Substitutions in a nanobody directed at a DUF6894 domain

The target is a DUF6894 domain-containing protein from Alphaproteobacteria: MPRYYFDIDDIEKRPDDEGEELEGLNAARIHAVTLSGELLKNFPDRFWSVGQWNVSCRDETGLILFVLHFFAQEAPAMGIPRGQAHERP

The starting binder is a nanobody, numbered sequentially along its chain: QVQLQESGGGLVQAGGSLRLSCAASGNSIRGFLVGWYRQAPGKEREFVAGIYHGYTSYADSVKGRFTISRDNAKNTVYLQMNSLKPEDTAVYYCAAFDIRSAEYYWGQGTQVTVSS

A model of the two together, with the target as the first chain:
């Protein structure tokens, strides 16, 4: 089976040295989504502190096959930091 | 099927240390997302620390004091808890998430009590 590596990049760069043997690219995509979902579920506060983070999938040659990006963008109505626009007369 | 058994809990004074172990049997938990969770009386269960391969992450409330680690040869995950506070008093649960099947396996929990 091909081996795929899932690099999680938030604050700390730590490449995946272990990897997973998966049946193919579609299985790697599902693995990345499932892993990312559980990480997000466990760290809701961290997500807002960091602002964004990524999960990258590499093959055995080191080629990046895809990247999942997770980020938030606030709506324009909230462009002024909360509490400042209405706390100053 | 995976079965998890926590150990290492107990009574300790504030400022003290404990090391929790989560021993897995039935199958290897290498490649699983493994975490420690805790639940204090009257509160919801909360995430404490997690490990996937070499990646580790921590709740803000324990960062710098707790360390999660894994020994694949022993099929065991550890939580080293230093500088313990009364607020850390809870039942601590180990959970292993098999990413391939999207199934969770939970331990029975171990009590940690930190006295003033």
């Amino acid at each position: 089976m091909p081996r795929y590596y899932f690099d999680i990049d938030d604050i700390e760069k730590r490449p995946d040295d272990e990897g997973e043997e998966l049946e193919g690219l579609n299985a790697a995509r599902i693995h990345a989504v499932t892993l990312s979902g559980e990480l997000l579920k466990n760290f809701p506060d961290r997500f807002w502190s960091v602002g964004q983070w990524n999960v990258s999938c590499r093959d055995e040659t080191g080629l990046i096959l895809f990247v999942l990006h997770f980020f938030a963008q606030e709506a324009p109505a909230m462009g002024i930091p909360r509490g400042q626009a209405h706390e100053r007369p | 099927q995976v079965q998890l058994q926590e150990s290492g809990g107990g009574l300790v004074q504030a400022g003290g240390s404990l090391r929790l172990s989560c021993a897995a049997s039935g199958n290897s938990i290498r490649g699983f997302l493994v975490g420690w969770y805790r639940q204090a009386p009257g509160k919801e269960r909360e995430f404490v620390a997690g490990i996937y391969h070499g990646y580790t992450s921590y709740a803000d409330s324990v960062k710098g004091r707790f360390t999660i680690s894994r020994d694949n040869a022993k099929n065991t995950v550890y939580l080293q808890m230093n500088s313990l506070k009364p607020e850390d008093t809870a039942v601590y649960y180990c959970a292993a998430f098999d990413i391939r099947s999207a199934e969770y396996y939970w331990g029975q929990g171990t009590q940690v009590t930190v006295s003033s």

Nothing here was measured in an experiment; all structures and binding effects are computational predictions.

1. Y52→K was predicted to make binding much weaker than in the starting design, which served as the reference until bettered. In the binder's CDR2, Y52 had hydrogen-bonded to target H31 and rested against L35, both in a helix. The lysine variant gave no reliable pose, but a flexible, charged chain is probably a poor stand-in for a ring with both polar and hydrophobic contacts.

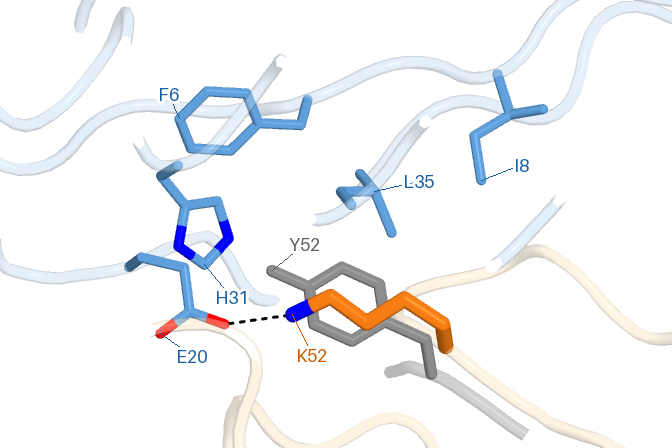
Y52→K near target E20, H31 and L35, with the old side chain gray, the new one orange and target residues blue. Only one of the repeated predictions is pictured each time, with dashes for its possible hydrogen bonds; the text follows the consensus of the predictions, so the two can differ.

2. Carrying Y104→F, the binder was expected to attach less firmly. This CDR3 tyrosine had lain against target E38 and hydrogen-bonded to it. Although the variant could not be placed with confidence, phenylalanine differs only in lacking the hydroxyl, suggesting that the carboxylate needed a polar partner.

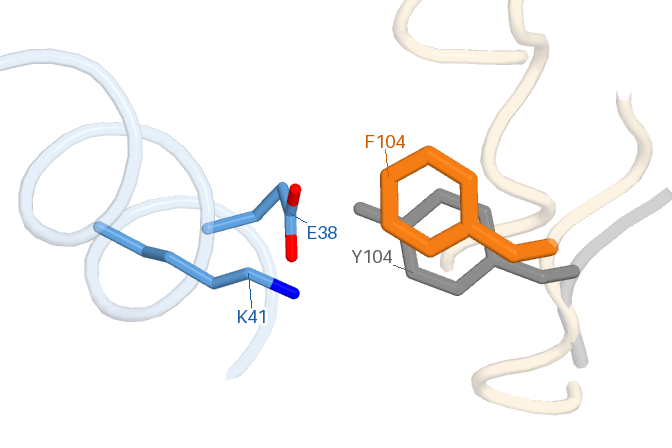
Y104→F beside target E38 and K41.

3. With H53→K, predicted binding went down. H53, in CDR2, had fitted along an acidic target loop, touching D16, E18, G19 and E20 and hydrogen-bonding to D16 and E20. Lysine offered a complementary charge but yielded no dependable pose, so the compact ring may have mattered more than charge.

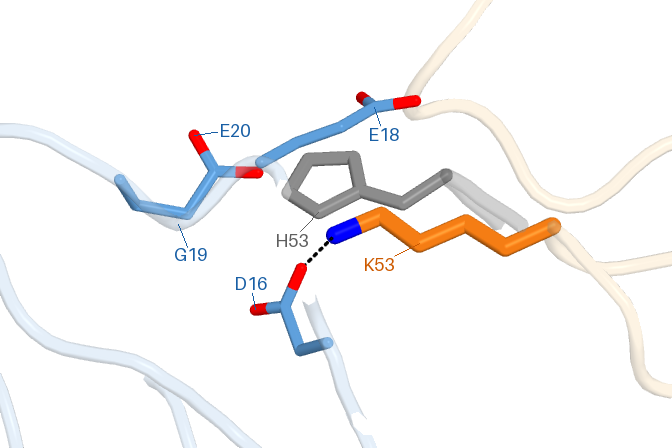
H53→K at target D16, E18, G19 and E20.

4. The Y104→L variant had lower computed affinity than the reference. Its placement was uncertain, but leucine, like phenylalanine, cannot donate a side-chain hydrogen bond to target E38. A purely hydrophobic group again seemed ill suited to this acidic neighbor.

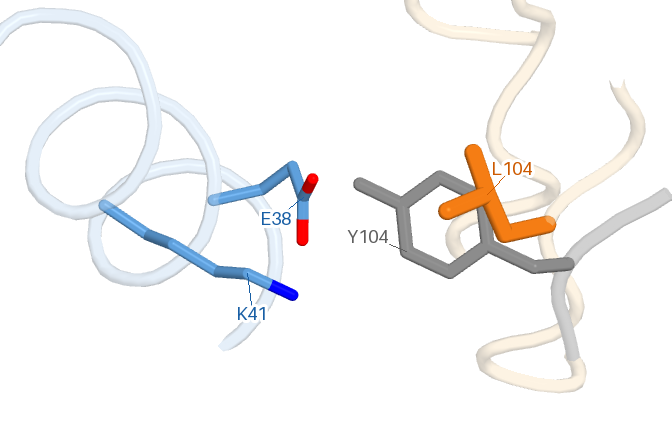
Y104→L beside target E38 and K41.

5. Carrying R100→W, the binder was predicted to bind far worse than the reference. The CDR3 arginine had formed a salt bridge with target E20 and a hydrogen bond to the backbone of E21. No trustworthy pose emerged for tryptophan, whose rigid bulk and lack of charge plausibly clashed with the needs of this acidic loop.

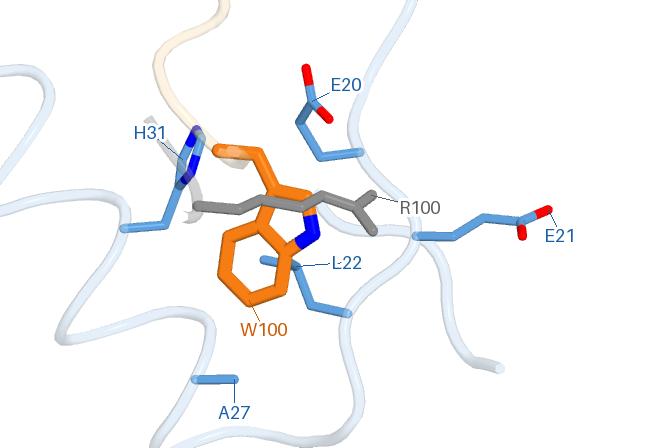
R100→W near target E20, E21, L22 and H31.

6. S57→R weakened predicted binding. The small CDR2 serine had sat against target F43, and the variant's position was unresolved. Arginine may have been too large here, or may have been repelled by nearby target R46.

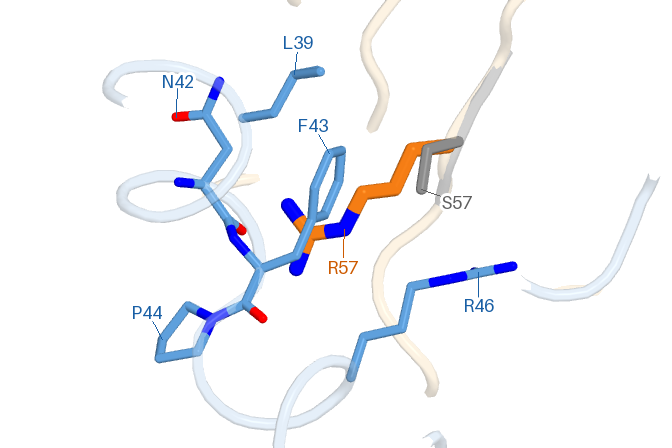
S57→R laid onto the earlier design's pose, near target N42, F43 and R46.

7. With G31→S, the binder was expected to attach more firmly, and this variant became the reference. Glycine in CDR1 had only grazed target E20, whereas serine hydrogen-bonded to it. Binder Y52 also gained a hydrogen bond to E20, and binder Y55 came into contact with target L39. A small donor apparently made use of an available carboxylate and helped to seat the neighboring CDR2.

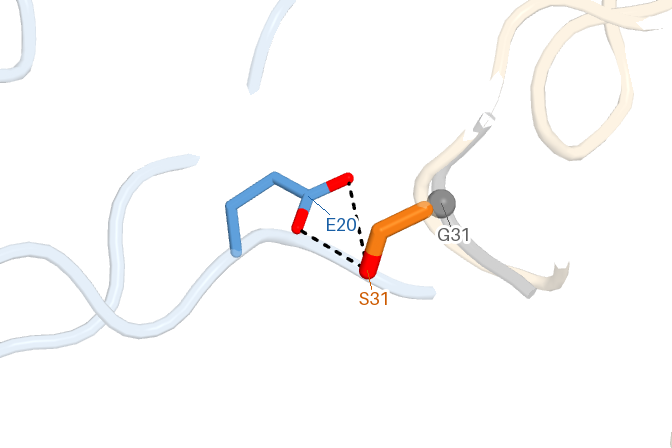
G31→S beside target E20.

8. For Y55→I, computed binding fell sharply. Y55, in CDR2, had nestled against target I8, D10, L39 and W53 while hydrogen-bonding to D10. The variant had no convincing pose. Isoleucine retains hydrophobic character, but it presumably lacked both the reach and the polar tip that this site favored.

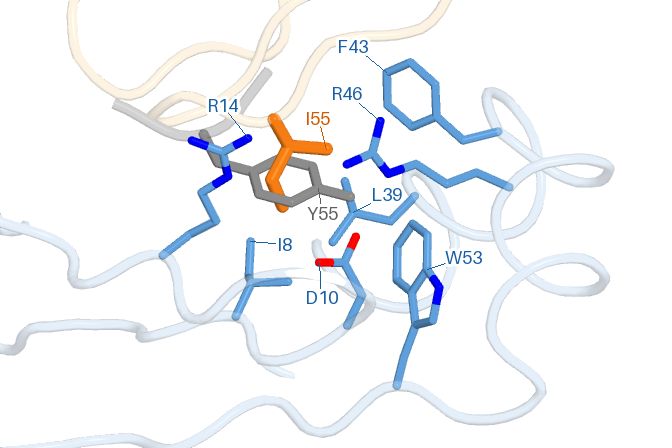
Y55→I among target I8, D10, L39 and W53.

9. The I99→L variant showed decreased predicted affinity relative to the reference. Both isomers lay against target H31, T34 and L35 from CDR3, so the local contacts did not explain the difference. Elsewhere, binder F47 lost contact with target N42, and binder R70 lost a salt bridge with target E18. The altered side-chain shape may have shifted the nanobody's seating.

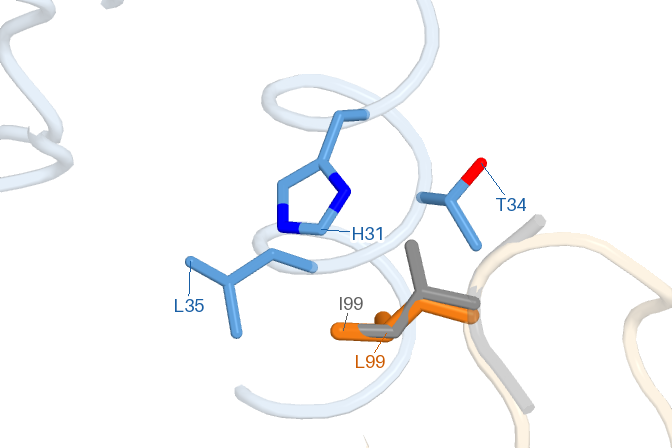
I99→L against target H31, T34 and L35.

10. Carrying Y55→F, the binder was modelled as binding far worse than the reference, and no reliable pose was found. Phenylalanine kept the ring that had met target I8, L39 and W53, but lacked the hydroxyl needed for the bond to D10. Together with round 8, this suggested that hydrophobic packing alone was insufficient at position 55.

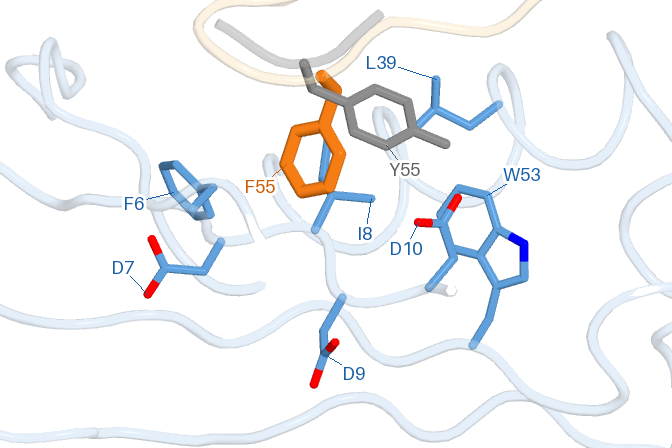
Y55→F laid onto the earlier design's pose, near target I8, D10, L39 and W53.

11. F97→Y was predicted to make binding much weaker. F97, in CDR3, had pressed against target T34 and E38 on the helix. The variant could not be positioned confidently, so the cause was unclear; the snug fit may have left no room for an added hydroxyl.

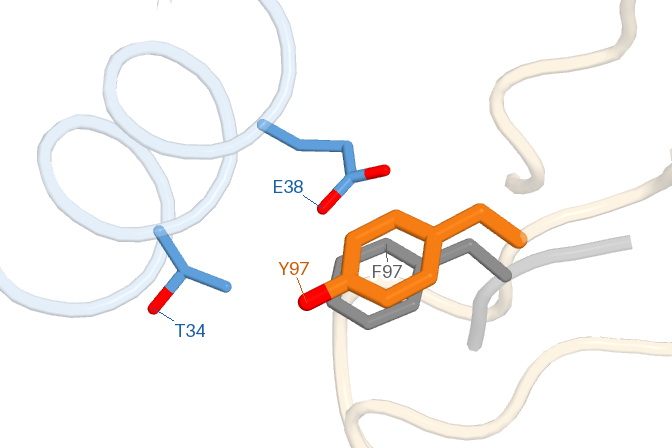
F97→Y laid out beside target T34 and E38.

12. Carrying Y104→R, the binder was expected to hold the target more firmly, and the substitution joined S31 in the reference. Tyrosine's hydrogen bond and packing with target E38 gave way to a salt bridge. Arginine also came close to the like charge of target K41, but the ion pair apparently outweighed that cost. Rounds 2 and 4 fit the same reading: E38 favored a donor, especially a positive one.

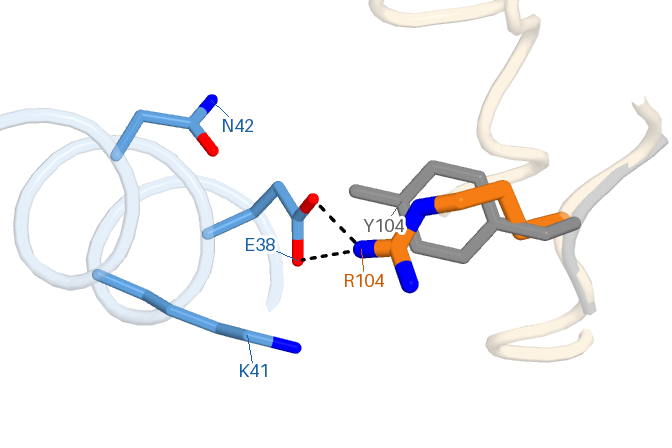
Y104→R near target E38, K41 and N42.

13. With L33→T, predicted binding went up, and the new reference carried G31→S/L33→T/Y104→R. In CDR1, leucine had touched target E38 and L39, whereas threonine touched only E38. Binder F47 also lost its contact with target F43. These losses did not account for the gain, though a smaller, more polar residue may have been easier to accommodate beside the glutamate.

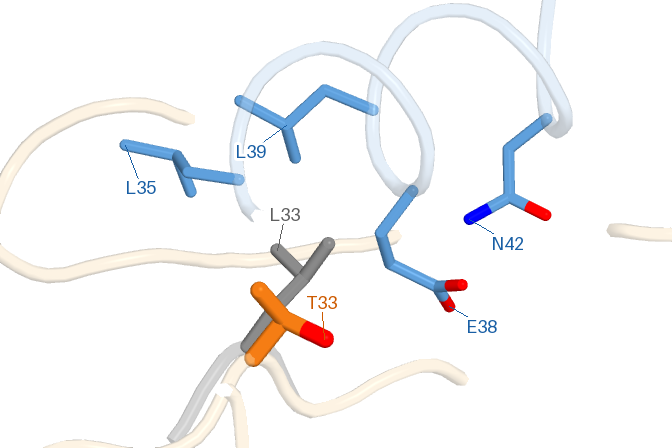
L33→T near target L35, E38, L39 and N42.

14. The I99→T variant had lower computed affinity than the reference. Threonine kept the contacts with target H31, T34 and L35 and added a hydrogen bond to H31, while binder F47 regained target F43. These additions evidently did not compensate, perhaps because threonine offered less hydrophobic surface. With leucine also disfavored, both the size and shape of isoleucine appeared to matter.

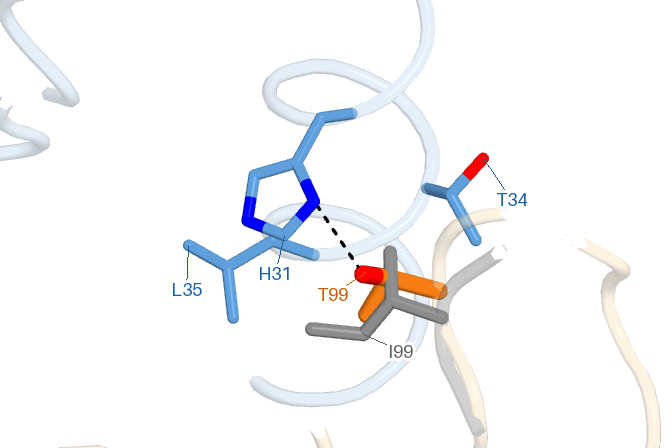
I99→T against target H31, T34 and L35.

15. Carrying H53→R, the binder was predicted to bind far worse than the reference. Arginine formed salt bridges with target D16 and E20 but, of the loop residues histidine had rested on, lay against only D16. The binder's S31 lost its bond to target E20, and its F47 left target N42. New contacts from binder T33 to target E38 and binder Y52 to target I8, and relief of a repulsion between binder R30 and target R3, did not make up the difference. As with lysine, charge seemed unable to replace the ring's fit.

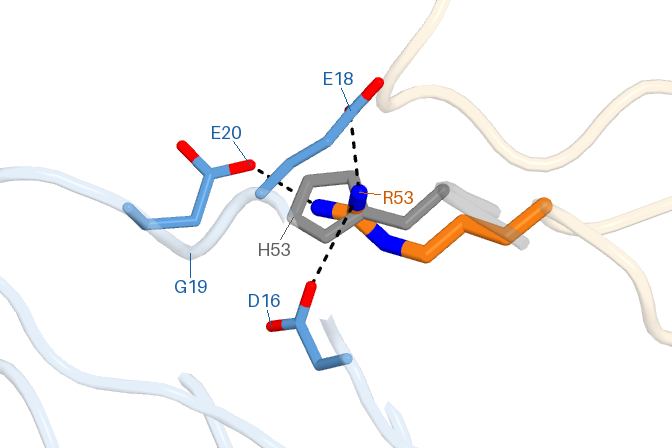
H53→R at target D16, E18, G19 and E20.

16. S31→H left predicted binding about the same, so serine was retained. The binder's new histidine preserved the hydrogen bond to target E20 and also leaned on that residue. The bond seemed to be the useful feature, with extra bulk adding little.

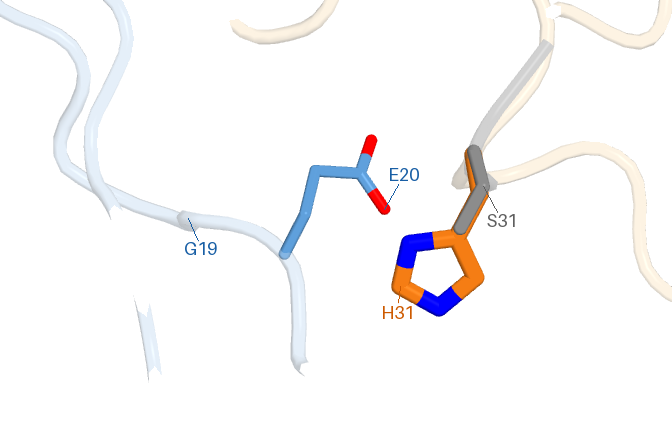
S31→H beside target G19 and E20.

17. With F97→K, the binder was expected to attach much less firmly. Lysine might in principle have paired with target E38, but no credible pose resulted. Its thin, charged chain probably could not reproduce the flat surface that phenylalanine had presented to target T34 and E38.

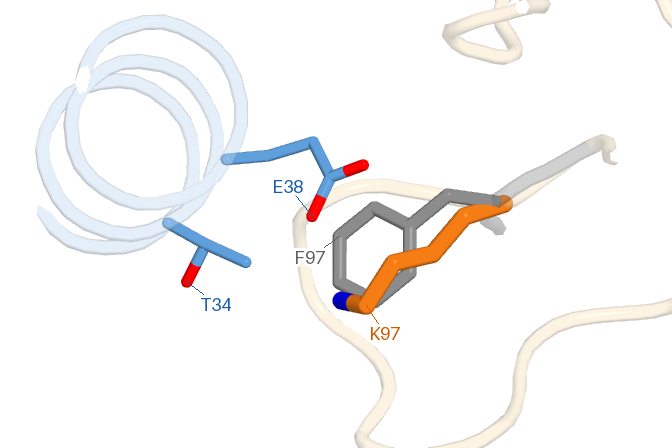
F97→K laid onto the earlier design's pose, beside target T34 and E38.

18. For F97→G, computed binding went down. Glycine no longer reached target T34 and scarcely met E38, and binder T33 lost its contact with E38 as well. Nearby, binder F47 moved from target N42 to F43, while binder Y37 bonded to the backbone of N42. Binder R104 settled against N42 and away from target K41. This rearrangement may have partly offset the missing ring, since the decline was smaller than with tyrosine or lysine.

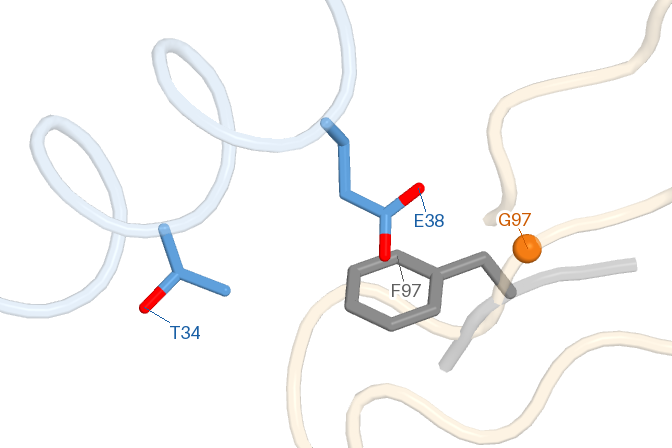
F97→G beside target T34 and E38.

19. The F97→I variant had greatly decreased predicted affinity relative to the reference and no dependable pose. Isoleucine is hydrophobic, but its branched shape may have fitted poorly where the ring had lain against target T34 and E38. Across the variants at this position, an ill-fitting side chain appeared costlier than none.

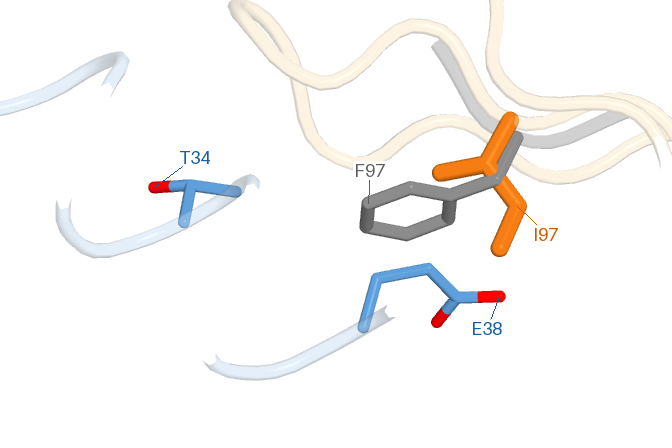
F97→I laid onto the earlier design's pose, beside target T34 and E38.

The best design overall was the reference from round 13, G31→S/L33→T/Y104→R. It was predicted to bind far better than the starting nanobody, although its modelled interface was only moderately certain. Its sequence was: QVQLQESGGGLVQAGGSLRLSCAASGNSIRSFTVGWYRQAPGKEREFVAGIYHGYTSYADSVKGRFTISRDNAKNTVYLQMNSLKPEDTAVYYCAAFDIRSAERYWGQGTQVTVSS

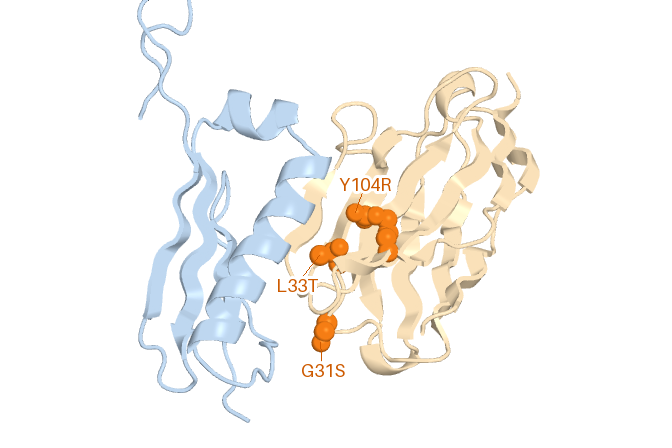
The final complex, with the target pale blue, the binder pale orange and the side chains that differ from the start as orange spheres.

Along the target's acidic loop, from D16 to E20, the predictions favored well-fitted hydrogen-bonding groups: histidine at binder position 53 and a donor such as serine or histidine at 31. Binder R30 and R70 supplied salt bridges to target E18, though neither was varied. Arginine was preferred to tryptophan at binder position 100, even though its early contacts were absent from the final model.

Against the target helix bearing H31, T34, L35 and E38, the predictions favored tyrosine at binder position 52, phenylalanine at 97 and isoleucine at 99, with threonine at 33 and arginine at 104 facing E38. Binder position 55 was best served by tyrosine, whose ring and hydroxyl together suited target I8, D10, L39 and W53, and position 57 by the small serine beside target F43. The changes to avoid, on these predictions, were removing the polar group at 55 or 104, reshaping the packing residues at 97 and 99, and placing long cationic side chains at 52, 53, 57 or 97, however acidic the surrounding target surface appeared.